Researcher: The target is the conjugal transfer protein TraD from Xenorhabdus, possibly a single domain of it.

Target sequence: MNKKDEWLRSRIKYIRGLKSPTEHQKLLVKLATIENRTHEEERKLAVLIRAEKAAERAMKAKGAAAKIINAERLAARKARNHEMFKVAGLVSIAGLVDKKTGKLTLDAGAFVGALAKLAGAPPEKLQALKSLGDKLIAESEK

Starting minibinder: SNEVIIRALKRIIRWSEAQINILEGFIENDDDPDSEVVKEDRILLRFFQNIYDGAKRVLREQERAQ

Modelled complex:
């Protein structure tokens, strides 16, 4: 059995499993199963085989492209989560969230209220908070 | 001032809501609910849900006091 016959047999099996084969695929199977094909039937079969091989290559290329797109989407999703976990890390340094569960260790309203008050805090208060925060961050990195 | 605090609360609500919507989409559309990335998404989702709910409650209280 040569390579062309092996491919054709495999491809016919694939086409027969399709829910909605194309008209070209139907005719390819019909011609391929004729035992003593005429010269004209051989010519038609050769054209249909060439067309089906091109369609197979296009489908494989589309599958490869989809894999690349999906991998890029997954990488972007992970990178985004990494940035969000950096924020959660700062909250965790203060003991206000369990990074493993995402649960706040205090009332959510108290947490959010404190954050909102920072938006209006005077510079001297922000400097005192910065001094404390820098110390906590440095201690967490040891 | 009260207006600065309300503006910050509204920003926190918008931010947390956007994160919730994105994370819910990722979880809902993933074929593997046990993957590490889905586990990450669920942890972050809980974090933002708590922030969203807390911010909504505090904003409601702050606006009632006006």
């Amino acid at each position: 059995m040569n390579k062309k016959d092996e491919w054709l047999r495999s491809r016919i099996k694939y086409i027969r499993g399709l829910k909605s084969p194309t008209e070209h695929q139907k005719l390819l199977v019909k011609l391929a199963t004729i035992e003593n094909r005429t010269h004209e039937e051989e010519r038609k079969l050769a054209v249909l085989i060439r067309a089906e091989k091109a369609a197979e290559r296009a489908m494989k290329a589309k599958g490869a492209a989809a894999k690349i797109i999906n991998a890029e989407r997954l990488a972007a999703r992970k990178a985004r989560n990494h940035e969000m976990f950096k924020v959660a890390g700062l909250v965790s340094i203060a003991g206000l969230v369990d990074k493993k569960t995402g649960k706040l260790t205090l009332d959510a309203g108290a947490f959010v209220g404190a954050l909102a008050k920072l938006a209006g805090a005077p510079p001297e208060k922000l400097q005192a908070l910065k001094s404390l925060g820098d110390k906590l961050i440095a201690e967490s990195e040891k | 001032s009260n207006e600065v605090i309300i503006r910050a609360l509204k920003r926190i609500i918008r931010w947390s809501e956007a994160q919730i919507n994105i994370l819910e989409g990722f979880i809902e559309n993933d074929d593997d609910p046990d993957s590490e990335v889905v586990k990450e998404d669920r942890i972050l989702l809980r974090f933002f849900q708590n922030i969203y709910d807390g911010a909504k409650r505090v904003l409601r209280e702050q606006e009632r006091a006006q």

Modeller: All structures and all shifts in binding discussed here are computed, not measured.

Researcher: What do Ile22Val and Phe26Asp do in the binder's first helix?

Modeller: Together they are expected to help. Val22 rests against the target's Arg80, as isoleucine did. Phe26 only leaned on the target's Arg77, whereas Asp26 also forms a salt bridge with it. That charge pairing is a plausible reason, though the changes cannot be credited separately. Both carry forward into the parent, the design each new step builds on.

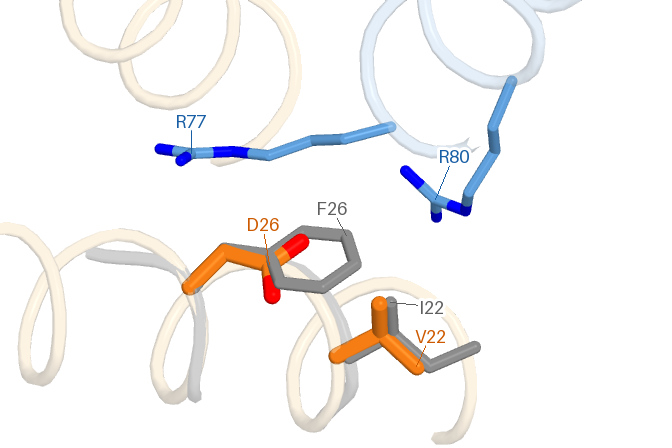
Ile22Val and Phe26Asp beside target Arg77 and Arg80, with old side chains in gray, new ones in orange and target residues in blue. The close-ups each come from a single predicted structure, whose polar contacts are dashed; the description keeps to bonds found in a majority of the models.

Researcher: And Ile43Tyr with Leu44Phe, in the second helix?

Modeller: That pair is expected to hurt badly. In the parent, Ile43 touches the target's Phe85, Lys100 and Thr101, while Leu44 sits against its Asn81, Met84 and Phe85. With the aromatic replacements, no reliable binding arrangement emerges. Neighboring rings may be too bulky here.

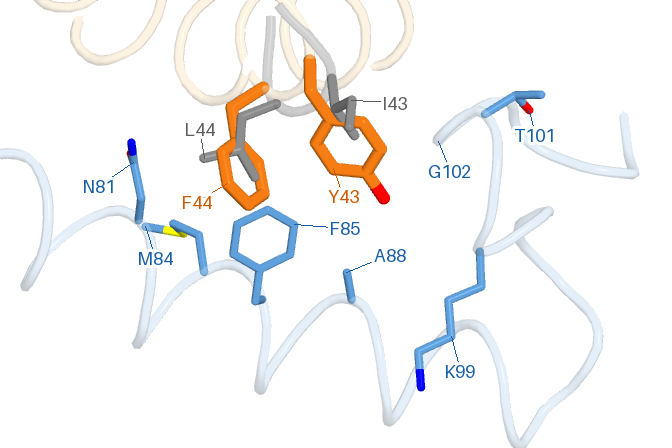
Ile43Tyr and Leu44Phe near target Asn81, Met84, Phe85 and Thr101.

Researcher: What about Val37Glu, earlier in that helix?

Modeller: It is expected to make little difference. Glu37 keeps valine's contacts with the target's Leu74 and Arg77 and adds a salt bridge to Lys78. The cost of drawing charged groups out of water may cancel that gain. The parent keeps valine.

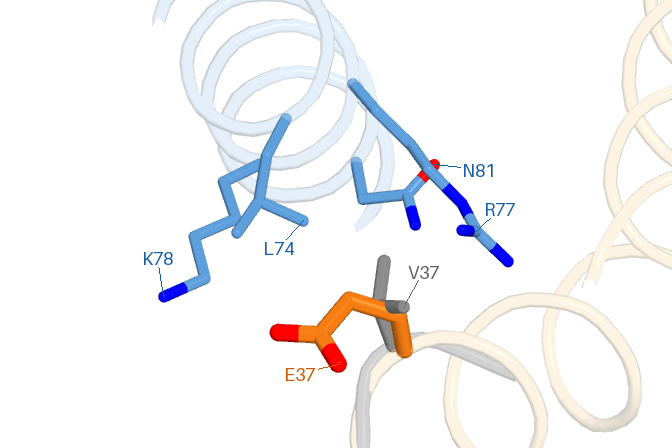
Val37Glu with target Leu74, Arg77 and Lys78.

Researcher: How do Asp26Glu and Ile43Lys fare?

Modeller: They are expected to hurt. Glu26 forms salt bridges with the target's Arg80 as well as Arg77, but Lys43 holds only Phe85, losing isoleucine's contacts with Lys100 and Thr101. A positive charge may suit that lysine-rich target loop poorly, although either change could be responsible.

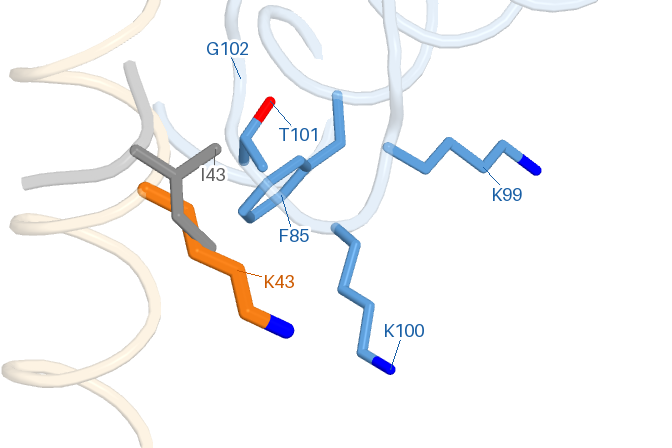
Ile43Lys beside target Phe85, Lys100 and Thr101.

Researcher: Suppose the first helix takes Ile12Leu.

Modeller: This is expected to help, and it joins the parent. Ile12 lay against the target's Val112, whereas Leu12 only grazes Val112 and Leu115. Elsewhere, binder Ile5 meets target Ala116, and binder Glu40 hydrogen-bonds to target Asn81. Leucine's own contacts don't explain the gain; perhaps its different branching lets the helix settle better.

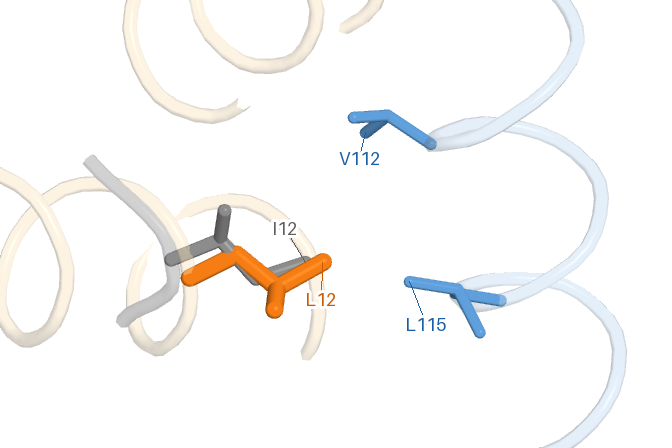
Ile12Leu facing target Val112 and Leu115.

Researcher: What does Leu44Phe do by itself?

Modeller: On its own it is expected to hurt. The ring touches the same target residues as leucine, Asn81, Met84 and Phe85, but neighbors suffer. Binder Ile43 loses Phe85, and binder Phe47 loses its backbone hydrogen bond to target Gly102. This suggests that the extra bulk disturbs the surrounding fit.

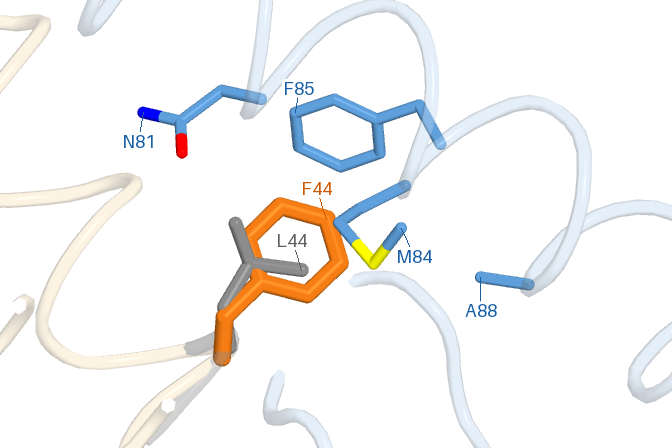
Leu44Phe against target Asn81, Met84 and Phe85.

Researcher: And Leu12Phe?

Modeller: It is expected to hurt considerably. Phe12 presses on the target's Val112, which leucine only brushed, but binder Ala8 leaves target Ala116 and binder Ile43 leaves Lys100 and Thr101. With leucine outperforming both isoleucine and phenylalanine, shape seems to matter more here than close contact with Val112.

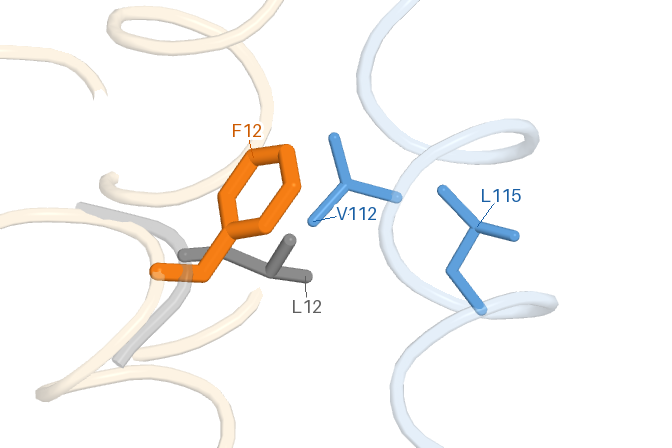
Leu12Phe next to target Val112 and Leu115.

Researcher: What happens with Val37Trp and Phe47Val in the second helix?

Modeller: The combination is expected to hurt severely, leaving no trustworthy model of the complex. Val37 lay against the target's Leu74 and Arg77, and Phe47 occupied a largely hydrophobic pocket formed by Ala88, Val91, Val97, Gly102 and Leu104. Crowding at the first site or a cavity at the second could be the cause.

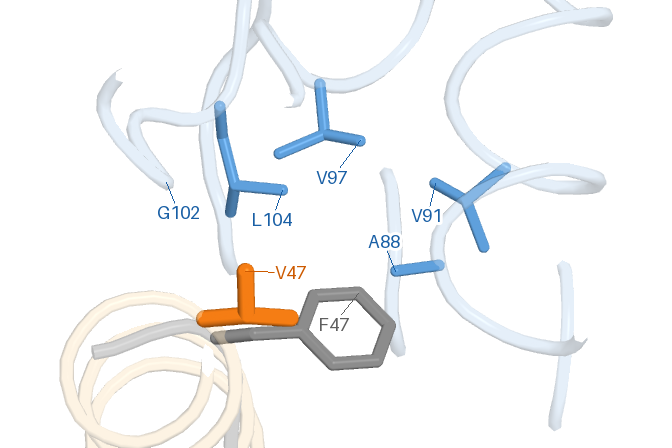
Phe47Val among target Ala88, Val91, Val97, Gly102 and Leu104.

Researcher: How about Asp30Ala, in the loop between the binder's helices?

Modeller: That is expected to hurt a great deal. Asp30 forms a salt bridge with the target's Arg77, which uncharged alanine scarcely touches. The hydrogen bond from binder Glu40 to target Asn81 also disappears. The aspartate probably anchors this end of the binder.

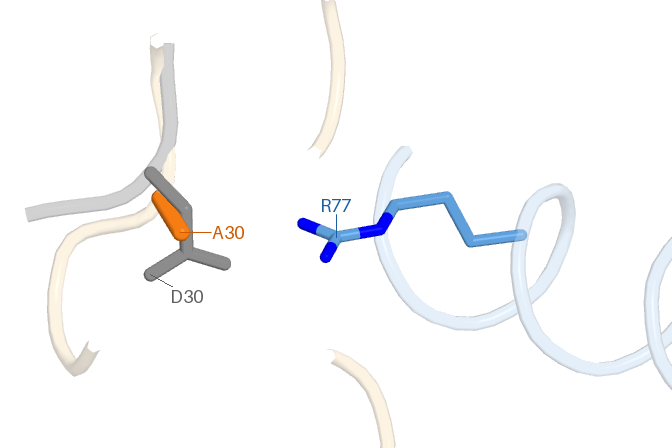
Asp30Ala opposite target Arg77.

Researcher: What do the predictions say for Leu44Met with Arg46Asp?

Modeller: These are expected to hurt greatly. Leu44 fitted against the target's Asn81, Met84 and Phe85, and Arg46 lay along its Gly102 and Lys103. Aspartate might seem a better neighbor for lysine, yet the binder no longer finds a convincing placement. Arginine's reach or leucine's shape may be needed; this step cannot tell which.

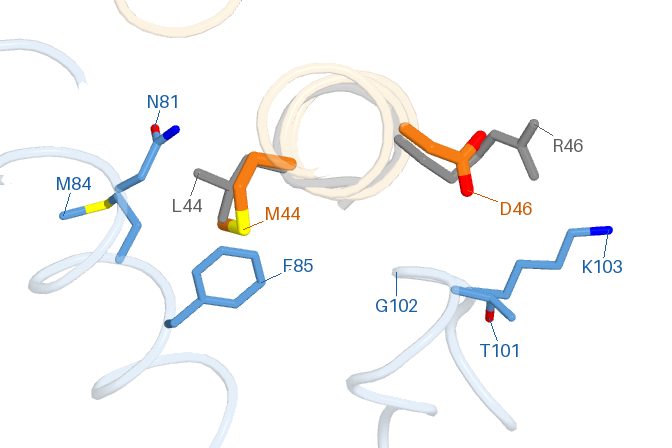
Leu44Met and Arg46Asp near target Met84, Phe85, Gly102 and Lys103.

Researcher: And Phe48Leu with Asn50Ile, further along that helix?

Modeller: They too are expected to hurt. Leu48 still meets the target's Met84, though with a smaller side chain. Asn50 rested on target Leu104, while Ile50 only skims Leu104 and Ala108. Binder Ile43 and Arg46 also lose contacts with the target loop. Looser packing is a possible cause, but the blame cannot be divided.

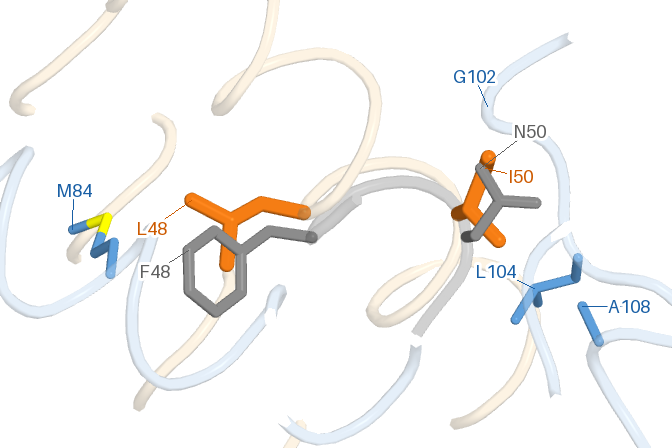
Phe48Leu and Asn50Ile with target Met84, Leu104 and Ala108.

Researcher: What about Phe47Val alone?

Modeller: Even alone, it is expected to hurt severely, and no dependable complex results. Valine is hydrophobic but probably too short to span the target pocket from Ala88 and Val91 to Val97 and Leu104. This change could therefore account for the earlier loss without any contribution from Val37Trp.

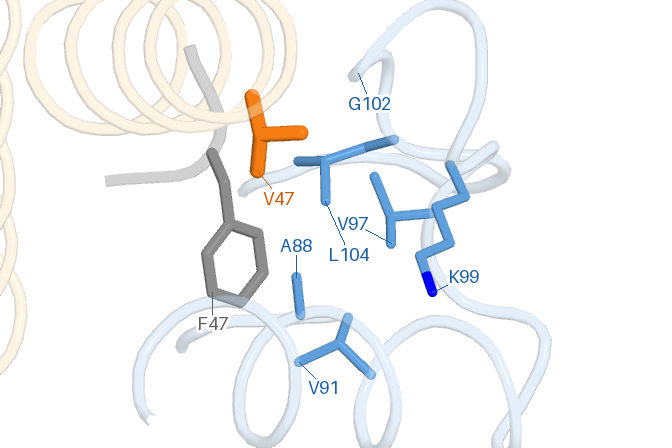
Phe47Val at the target site formed by Ala88, Val91, Val97 and Leu104.

Researcher: How does Phe47Thr do with Arg57Leu, near the end of the second helix?

Modeller: The pair is expected to hurt heavily, again with no credible placement. It removes both the ring from the pocket and Arg57's salt bridge to the target's Asp107. Threonine is about valine's size and more polar, so an underfilled pocket is a likely explanation, though it isn't isolated here.

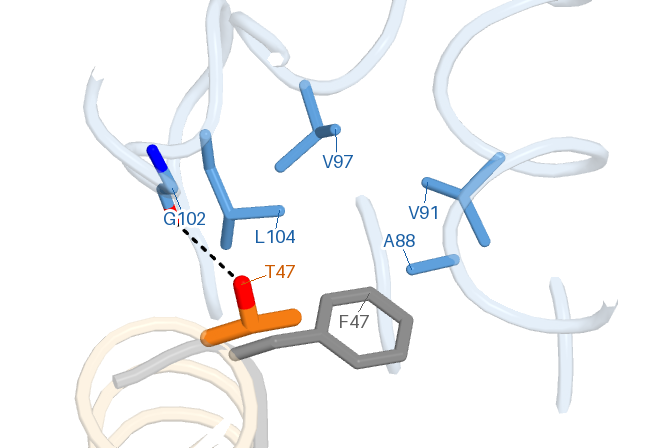
Phe47Thr surrounded by target Ala88, Val91, Val97 and Leu104.

Researcher: What is the effect of Asn50Gln?

Modeller: It is expected to help. Where asparagine only rested on the target's Leu104, Gln50 lies along Lys103 and Leu104 and hydrogen-bonds to the backbone of Gly102 and Leu104. Binder Phe47 gives up its backbone bond to Gly102. The extra methylene apparently brings the amide within reach of the loop, offering bonds that isoleucine's side chain cannot make. The parent adopts Gln50.

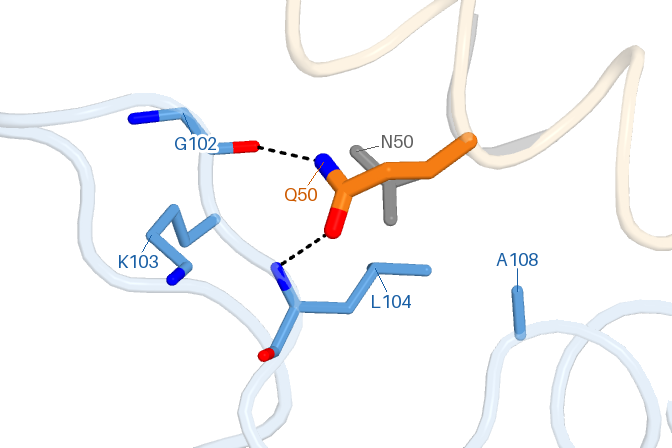
Asn50Gln alongside target Gly102, Lys103 and Leu104.

Researcher: And Asp41Glu with Arg57Leu, both in the second helix?

Modeller: This combination is expected to help, and both changes are kept. Glu41 preserves aspartate's salt bridge to the target's Arg77 and hydrogen bond to Asn81, and adds a bridge to Arg80. Leu57 loses the Asp107 bridge and has no lasting target contact. Binder Trp15 and Leu23 also gain contact with target Val87 and Met84, respectively. Glutamate's reach may drive the gain, but the step shows only that the pair is favored despite the lost bridge.

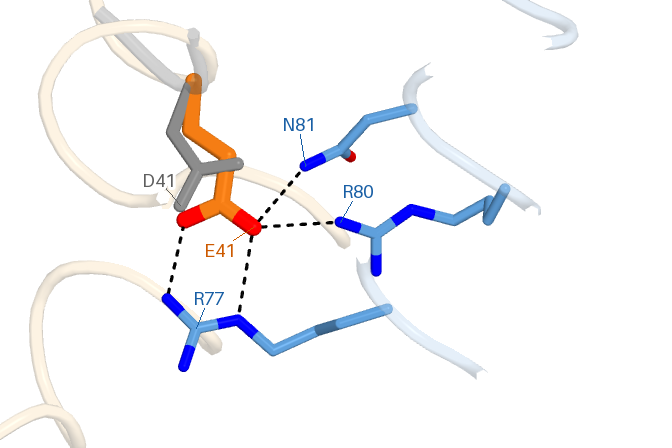
Asp41Glu with target Arg77, Arg80 and Asn81.

Researcher: What does Asp26Glu do by itself on this parent?

Modeller: It is expected to hurt. Asp26 already pairs with the target's Arg77 and Arg80, and Glu26 simply does the same. Meanwhile, binder Trp15, Gln19 and Val22 lose contact with target Val87, Met84 and Arg80, respectively. The longer side chain may nudge the first helix away.

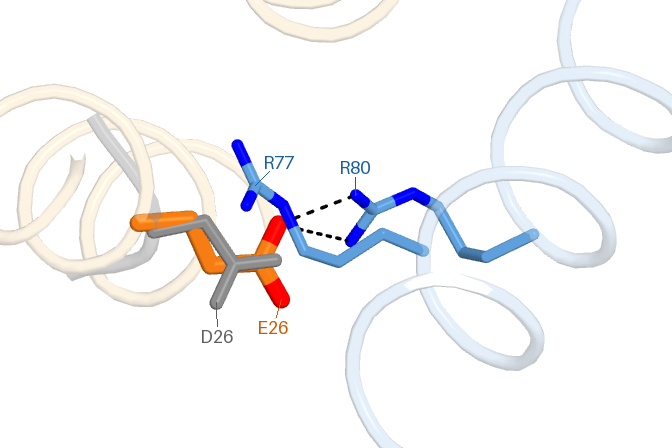
Asp26Glu facing target Arg77 and Arg80.

Researcher: Which design comes out best overall?

Modeller: The one carrying Ile12Leu, Ile22Val, Phe26Asp, Asp41Glu, Asn50Gln and Arg57Leu. It is predicted to bind far better than the starting design, with a confidently modelled interface.

Final sequence: SNEVIIRALKRLIRWSEAQINVLEGDIENDDDPDSEVVKEERILLRFFQQIYDGAKLVLREQERAQ

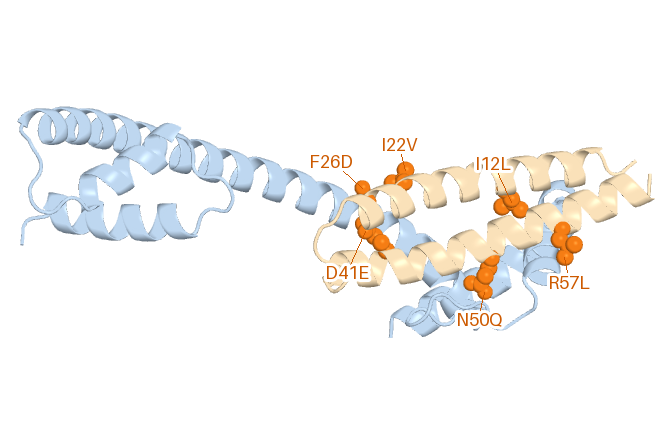
The whole final complex, with the target in pale blue, the binder in pale orange and side chains that differ from the start as orange spheres.

Researcher: So what does this target want from a binder?

Modeller: The predictions favor acidic side chains around the target's Arg77 and Arg80, with lengths matched to their positions: Asp26, Asp30 and Glu41. They favor a large hydrophobic ring, Phe47, in the pocket beside target Val91, Val97 and Leu104, and Gln50 bonding to the neighboring loop's backbone. Leucine is preferred at binder position 12, near target Leu115, and at 44, against target Met84 and Phe85. Binder Ile43, Arg46 and Phe48 look worth keeping, though they were changed only in combinations.

The predictions argue against shrinking Phe47, removing Asp30's charge, lengthening Asp26 or putting phenylalanine at 12 or 44. Salt bridges also differ in value: reaching target Lys78 brings no clear predicted gain, and the best design does without the bridge to Asp107.